# Mutating an antibody Fv against ribose 5-phosphate isomerase B

Target, bacterial ribose 5-phosphate isomerase B: MIVLGSDHGGFELKEAIMKHLKEQGKEFIDVGCYNTDSVDYPIIAKKLCSKITSKEAEIGILCCGTGIGMSMVANKIRGIRAACCSDTFSARLTRMHNNANVLCLGGRVLGIGLALDLVDNFLNAEFEGGRHQRRVDMFED

Starting Fv: VH: EVHLLESGGNLVQPGGSLRLSCAASGFEFDDYYMSWVRQAPGKGLEWVSGVFSLGGRKDYADAVKGRFTITRDNSKNTLYLQMNSLRAEDTAIYYCAKRDWGVAPPVLVSWGQGTLVTVSS VL: DIQMTQSPSSLSASVGDRVTITCQASQDIFDDVAWYQQKPGKAPELRIYDAANLHTGVPSRFSGSGSGTDFTFTISSLQPEDIATYYCQQTFLMRTTFGPGTKVDIK

Co-folded model of the target and the binder:
């Protein structure tokens, strides 16, 4: 299960991602926001991450203006590994090597086409384990 | 216009079985999470079960788990609830309900009129 | 699972009165509360979602507030057509739960 969230700055990007996922036949949960009215992005990030830590979802996508603030909030939550990405290579490798479970995207940074490519690279990649697991285990020790 | 029409409610004996149907129209049925909610006479609302748009994930209230099965047929725009091992406490009006986009999936925006299930000897 | 409680279980008020109903969750659910109005003999109707957002077409006399575990539903000026039972719902988990309901009558 995929969970999505955005503040008002990432709202249009999140809507485009949801349309893209529907076209691929993928199911998802949207935790907001639901319009362009201003919201506090830390609340959205915490709500999304709670879906992952509670096991209602395995993978999250957070959108805001830059994606950076979302990643900062998400990474304070135990069990969350959030990556703010602006290129497809980083989006793929953060899944493969860092076992990232949250992708953070900037709606004011990325064009829609590139953002959808990041989403596809992130969701379609698999964590490689092995040496990477040992390093990931050090994140919260 | 969204329309949900429940059917199949009946009088059944304890231990019996019944299948409810909900015919849906006025929206793209295969895009939406669907739910069953029940209400015993003179009592409050109780969520029973829900199913994601492609039928891959199904959720049940503890009171019905193992006895009820939610299914959907997206080719027929129909939601089903198979109820087995019925008990007197399953007596209720059963509502079919639908979310909308722009709200959390458990939020129930459109409701049918309900169908009455009575479990009595 | 998340338990939802409501207070009061019933109330009577005069036309024009401010009516307040409270709902409490057994754990932090952020703003993931919906409120429903059920008139006698009818299916429930959504009034509020995400604690404070009015559903389309809902009169402005209805409002909601709260976050975390404590939530409030308010009718600023009770009208005769507002006679109903009101339910809160936690919408945080897919395994959603309703509060027990609050019956609102006119004196």
């Amino acid at each position: 299960m995929i969970v999505l969230g955005s503040d008002h700055g990432g709202f249009e990007l999140k809507e485009a991602i949801m349309k893209h996922l529907k076209e691929q036949g993928k199911e998802f949960i949207d935790v907001g926001c639901y319009n362009t009215d201003s919201v506090d992005y830390p609340i959205i990030a915490k709500k999304l991450c709670s879906k992952i830590t509670s096991k209602e979802a395995e993978i999250g996508i957070l959108c805001c203006g830059t994606g950076i603030g979302m990643s900062m909030v998400a990474n304070k939550i135990r069990g969350i590994r959030a990556a703010c990405c602006s290129d497809t290579f980083s989006a793929r490798l953060t899944r493969m090597h860092n076992n990232a479970n949250v992708l953070c995207l900037g709606g004011r940074v990325l064009g829609i086409g590139l953002a959808l490519d990041l989403v596809d690279n992130f969701l379609n990649a698999e964590f490689e384990g092995g040496r990477h697991q040992r390093r990931v285990d050090m994140f919260e020790d | 216009e969204v329309h949900l029409l429940e059917s199949g409610g009946n009088l059944v004996q304890p231990g019996g079985s019944l299948r409810l149907s909900c015919a849906a129209s006025g929206f793209e049925f295969d895009d939406y999470y669907m739910s069953w909610v029940r209400q015993a006479p003179g009592k409050g609302l109780e969520w029973v079960s829900g199913v994601f748009s492609l039928g891959g994930r199904k959720d049940y209230a503890d009171a019905v788990k193992g006895r009820f099965t939610i299914t959907r047929d997206n080719s027929k725009n129909t939601l089903y609830l198979q109820m087995n091992s019925l008990r007197a406490e399953d007596t209720a009006i059963y509502y079919c309900a639908k979310r909308d986009w722009g709200v959390a999936p458990p939020v129930l925006v459109s409701w049918g009129q309900g169908t009455l299930v009575t479990v009595s000897s | 699972d998340i338990q939802m409680t409501q207070s009061p279980s019933s109330l009577s008020a005069s036309v024009g009165d401010r009516v307040t109903i409270t709902c409490q969750a057994s754990q932090d659910i952020f703003d993931d509360v919906a409120w429903y109005q059920q008139k006698p003999g009818k299916a429930p109707e959504l009034r509020i979602y995400d604690a404070a957002n009015l559903h389309t077409g809902v009169p402005s006399r209805f409002s909601g507030s709260g976050s975390g575990t404590d939530f409030t539903f308010t009718i600023s000026s009770l009208q005769p057509e507002d006679i109903a039972t009101y339910y809160c719902q936690q919408t945080f988990l897919m395994r959603t739960t309703f509060g027990p309901g609050t019956k609102v009558d006119i004196k």

The site ran from the target's G25–E27 loop through a strand (F28–D30) to Y34. Around it lay M1, K22, a lysine-rich helix carrying K46, K47, S50 and K51, and a loop bearing E56 and E58. Numbering is sequential along each chain and follows no antibody scheme. All structures and binding outcomes here were computed, not measured.

## The helix and the loop before the strand

The first mutant, light-chain F30V in CDR-L1, underperformed the starting design in silico. The phenylalanine had rested against target K46, K47 and S50, whereas the valine mutant could not be placed reliably. Lysines have long hydrocarbon stems, and valine may have been too short to reach them. The starting Fv remained the working design.

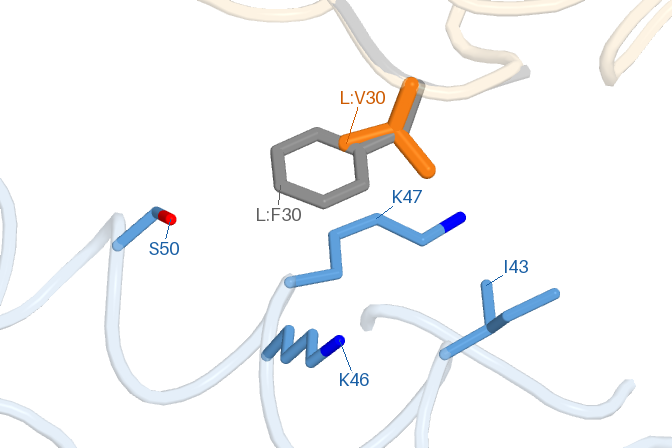
Light-chain F30V overlaid on the earlier pose, with the old side chain gray, the new one orange, and target I43, K46, K47 and S50 blue. Throughout, dashed lines are the polar contacts of just the one model drawn; the text goes by what most predictions agree on, which may be fewer bonds.

Heavy-chain G56K/W101R was expected to enhance affinity and became the working design. In CDR-H2, G56 had only grazed target E27. The lysine lay against E27, hydrogen-bonded to it through its own backbone, and reached the backbone of target G25. In CDR-H3, position 101 traded packing on target F28 for a salt bridge to target E15. Positive charge plausibly suited these acidic neighbours, though neither mutation was tested alone.

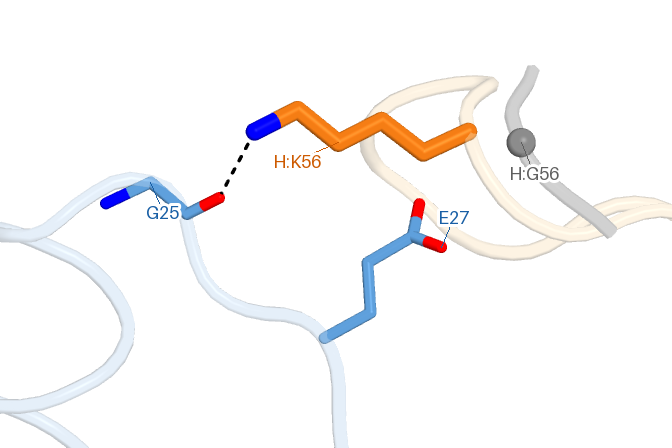
Heavy-chain G56K beside target G25 and E27.

Combining heavy-chain D31Y/A104V with light-chain F30D/D31Q sharply reduced expected affinity, and the set was dropped. The heavy-chain and light-chain aspartates had formed salt bridges to target K22 and K47 respectively, which neutral replacements cannot do. Heavy-chain A104 had touched target Y34, and light-chain F30 had covered target K46 and K47. No dependable pose emerged, so lost charge pairing was only a likely contributor.

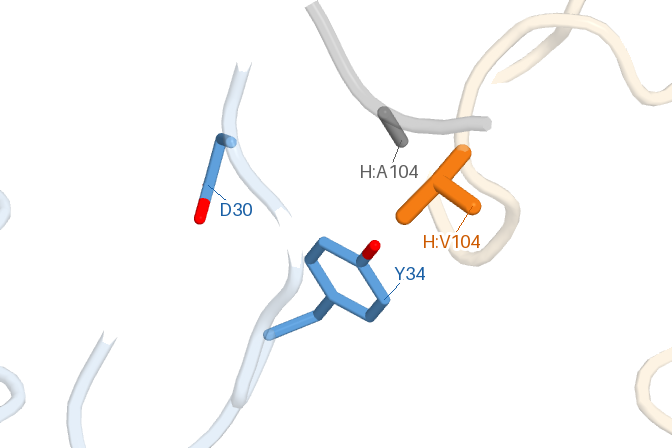
Heavy-chain A104V overlaid on the earlier pose near target D30 and Y34.

## CDR-H2 and the light-chain contacts

Heavy-chain F52L in CDR-H2 outperformed the working design in silico and was kept. The ring had contacted target M1, E27 and I29, and leucine retained M1 and E27. Across the interface, light-chain D32 gained a salt bridge to target K51, while light-chain F92 left target S50. The smaller hydrophobe may have let the Fv settle differently, but the local contacts did not explain the gain.

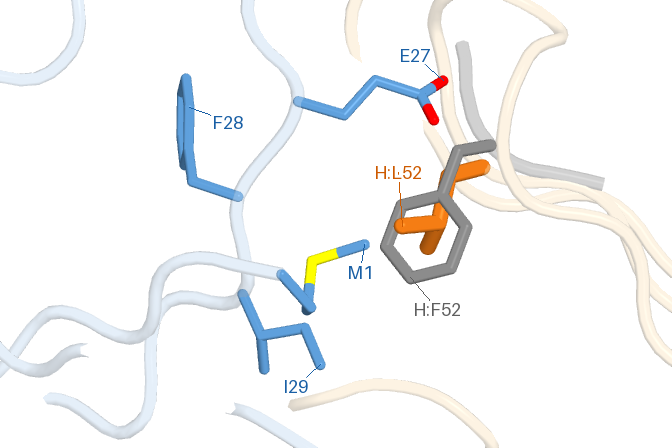
Heavy-chain F52L among target M1, E27, F28 and I29.

Heavy-chain S53A/G55P/R57K/G102P underperformed by a wide margin in silico and was discarded. Proline has no backbone NH, and P55 lost the glycine's backbone hydrogen bond to target E27. K57 still touched target M1 but lacked the arginine's bond to E27 and salt bridge to target E56. Positions 53 and 102 lost faint contacts. Heavy-chain L52 and L54 also lost interactions with E27, suggesting a disturbed CDR-H2 that new CDR-H3 contacts could not offset.

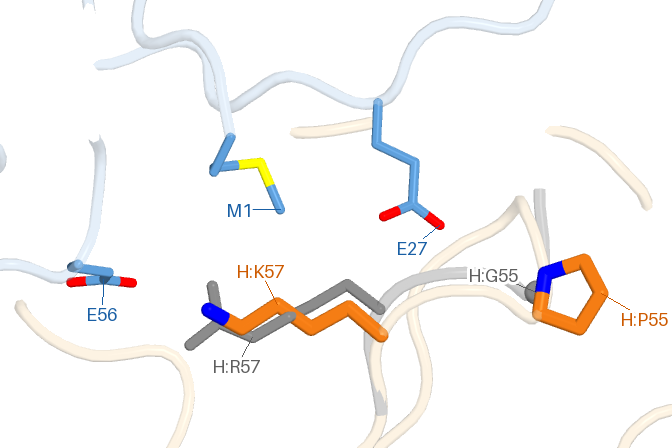
Heavy-chain G55P/R57K with target M1, E27 and E56.

Light-chain F30L raised expected affinity and was carried forward. By then F30 had no stable target contact, whereas leucine lay against target K47. Light-chain F92 regained target S50, although light-chain D32 lost its bridge to target K51. Leucine reaches farther than valine and is less bulky than phenylalanine, which may have suited the lysine stem.

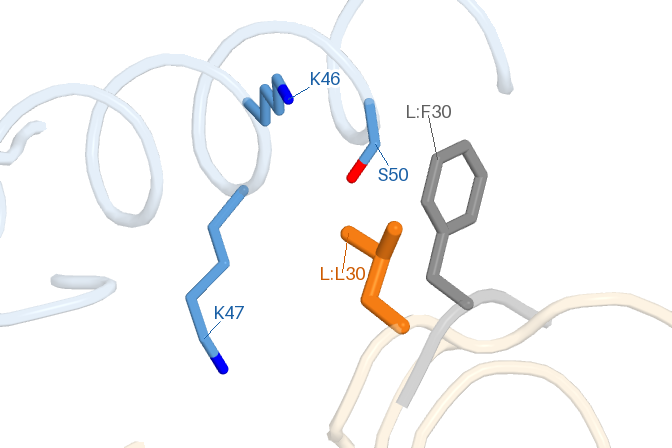
Light-chain F30L next to target K46, K47 and S50.

With heavy-chain L54N in CDR-H2, expected affinity fell steeply, so leucine stayed. It had spanned target G25, K26 and E27, with a backbone hydrogen bond to E27, while the mutant had no trustworthy pose. Asparagine is similar in size but polar, so nonpolar packing probably mattered here.

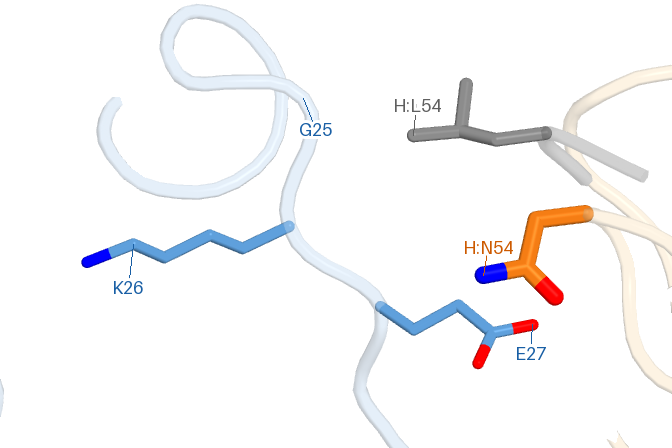
Heavy-chain L54N at target G25, K26 and E27.

Heavy-chain D30A/G102D plus light-chain D50K/F92T greatly underperformed in silico and was set aside. Heavy-chain D30 had paired with target K22, and light-chain D50 in CDR-L2 with target K47, which a lysine would likely repel. Light-chain F92 had engaged target S50 and K51, and heavy-chain G102 had brushed target Y34. The mutant could not be placed with confidence, and no single mutation could be blamed.

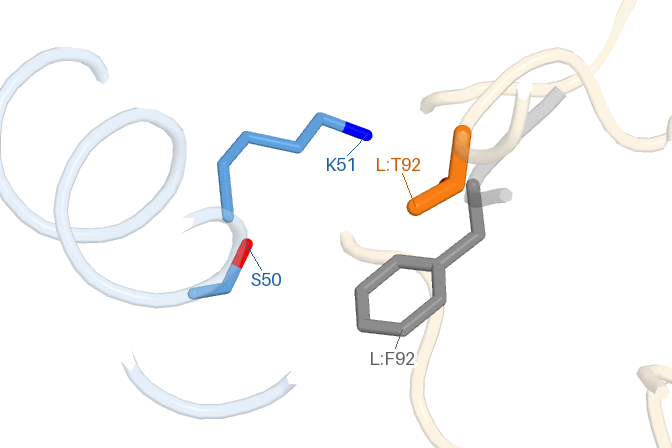
Light-chain F92T overlaid on the earlier pose beside target S50 and K51.

## CDR-L3 and CDR-H3

Light-chain L93S in CDR-L3 left expected affinity about unchanged and was not adopted. Packing against target E56 gave way to a hydrogen bond with it. Light-chain L30 picked up target K46, while heavy-chain R57 lost its salt bridge to E56, so the gains and losses may have cancelled.

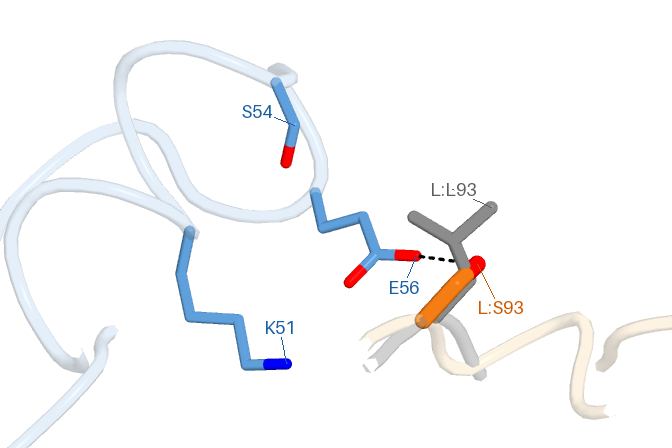
Light-chain L93S with target K51, S54 and E56.

Heavy-chain P106Y in CDR-H3 outperformed the working design in silico and replaced it. Proline had made no lasting contact, but tyrosine hydrogen-bonded to target E56. Heavy-chain L52 gained target I29, and heavy-chain P105 gained target D30 and V31. Several contacts disappeared, including the heavy-chain R57 bridge to E56. A long side chain able to offer that carboxylate a hydroxyl apparently outweighed those losses.

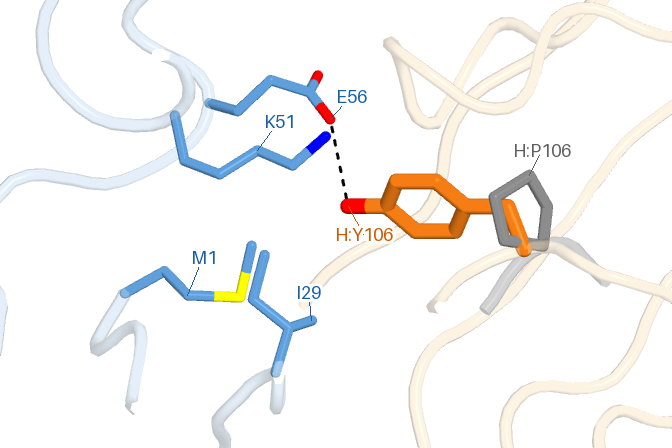
Heavy-chain P106Y near target M1, I29, K51 and E56.

Heavy-chain V103Y, in the same loop, was expected to reduce affinity and was not kept. Valine had only skimmed target Y34, while tyrosine bonded to it through its own backbone. Heavy-chain P105 shifted from target D30 to I29. These contacts did not account for the decline.

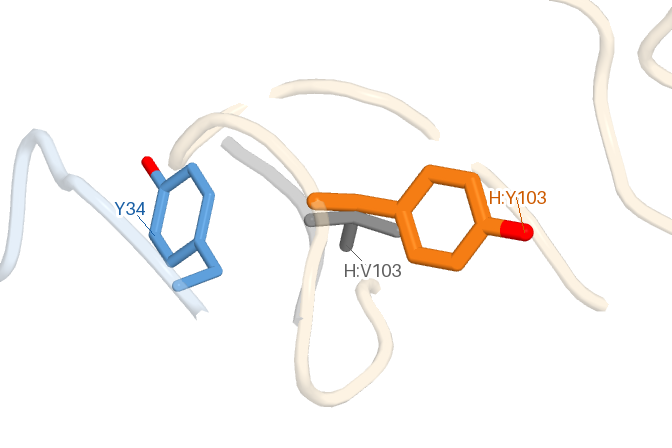
Heavy-chain V103Y beside target Y34.

Light-chain F92L in CDR-L3 underperformed heavily in silico, so phenylalanine was retained. The backbone hydrogen bond to target K51 survived, but packing on target S50 vanished, and new packing elsewhere did not compensate. The broad ring probably fitted this helix better. Still, the S50 contact had also lapsed in the favored heavy-chain F52L mutant, so its loss was an incomplete explanation.

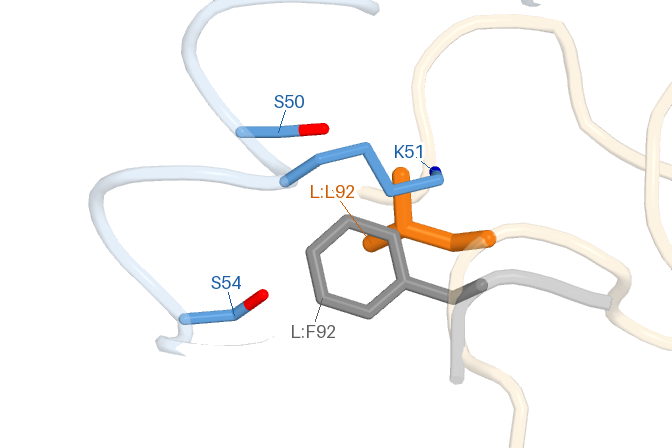
Light-chain F92L with target S50, K51 and S54.

## The strand and its flanking loops

Heavy-chain R99P/V103Y/A104Q together with light-chain L93S enhanced expected affinity and became the working design. This time heavy-chain Y103 lay on target F28 and I29 and made a backbone-to-backbone hydrogen bond with target D30. Heavy-chain Q104 and R101 both leaned on target Y34, while heavy-chain P105 lost its packing. The arginine at 99 had scarcely reached the target, and its replacement made no steady contact. Light-chain S93 touched only lightly. Since V103Y alone had underperformed and L93S alone had been neutral, context seemed to matter, perhaps because proline or glutamine reshaped CDR-H3.

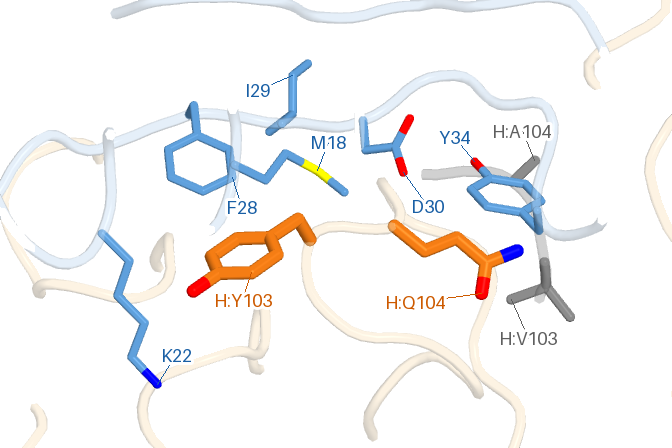
Heavy-chain V103Y/A104Q, with the old binder overlaid on the new pose, near target F28, I29, D30 and Y34.

A large reduction in affinity was expected for heavy-chain Q104L/P105M, which was rejected. Leucine kept the glutamine's contact with target Y34 and added V31, and methionine packed on target I29 where proline had made only glancing contacts. However, heavy-chain L52 lost I29, heavy-chain R57 lost its bridge to target E58, and heavy-chain R101 moved from Y34 to target E15. Removing proline may have loosened the loop, or methionine may have displaced L52.

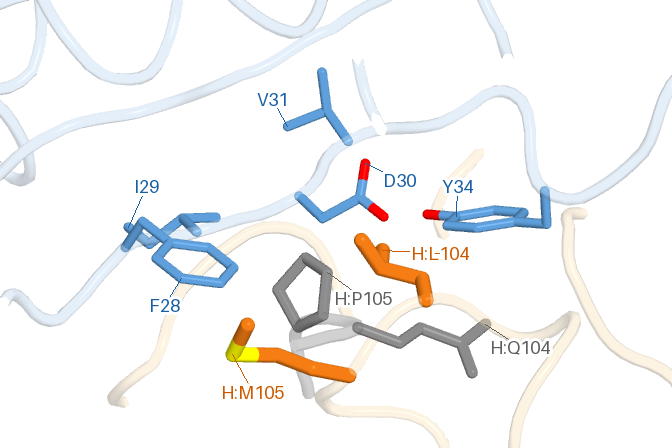
Heavy-chain Q104L/P105M along target F28, I29, D30, V31 and Y34.

Heavy-chain D30Y/L54Y/G55R/Y106K fell far below the working design in silico and was dropped. The original residues had supplied a salt bridge to target K22, packing and backbone bonds at the target's G25–E27 loop, and a hydrogen bond to target E56. With all of these altered, no reliable pose was found, and the individual effects could not be separated.

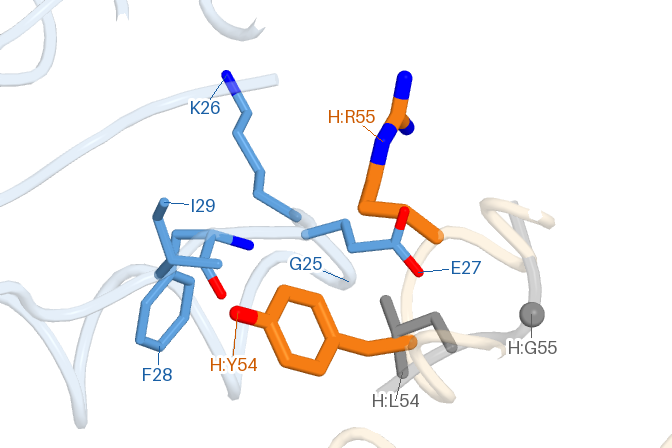
Heavy-chain L54Y/G55R overlaid on the earlier pose along target G25 to I29.

## The whole interface

The best design carried heavy-chain F52L/G56K/R99P/W101R/V103Y/A104Q/P106Y and light-chain F30L/L93S. It far outperformed the starting Fv in silico, and its interface was predicted with confidence.

Its sequence: VH: EVHLLESGGNLVQPGGSLRLSCAASGFEFDDYYMSWVRQAPGKGLEWVSGVLSLGKRKDYADAVKGRFTITRDNSKNTLYLQMNSLRAEDTAIYYCAKPDRGYQPYVLVSWGQGTLVTVSS VL: DIQMTQSPSSLSASVGDRVTITCQASQDILDDVAWYQQKPGKAPELRIYDAANLHTGVPSRFSGSGSGTDFTFTISSLQPEDIATYYCQQTFSMRTTFGPGTKVDIK

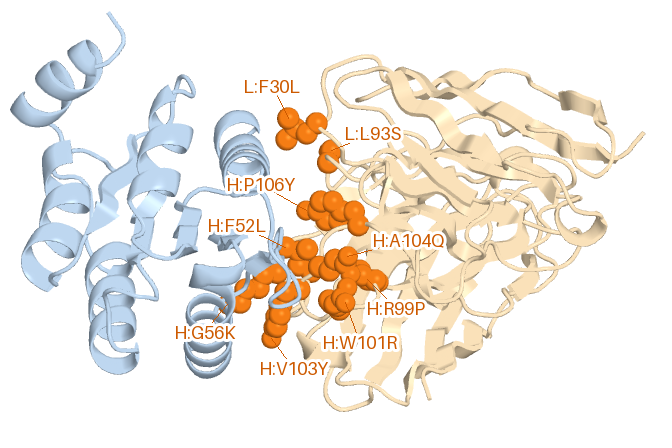
The final complex, with the target pale blue, the binder pale orange, and side chains that differ from the start as orange spheres.

At the target's G25–E27 loop, the predictions favored leucines at heavy-chain 52 and 54 and a CDR-H2 backbone free to hydrogen-bond to E27, with glycine at 55 and basic residues at 56 and 57. Target E56 suited a long hydrogen-bond donor, tyrosine, at heavy-chain 106. Along the strand and target Y34, heavy-chain R101, Y103 and Q104 were favored only as parts of combinations.

At the target's lysines, the favored designs kept aspartates: heavy-chain D30 and D31 for K22, and light-chain D31, D32 and D50 for K47. The lysine-rich helix also suited leucine at light-chain 30 and phenylalanine at light-chain 92, while light-chain 93 accepted leucine or serine.

The predictions argued against valine at light-chain 30, leucine at light-chain 92, asparagine at heavy-chain 54, and heavy-chain V103Y on its own. Less directly, they disfavored combinations that removed those aspartates, put proline into CDR-H2, or placed larger hydrophobes at heavy-chain 104 and 105.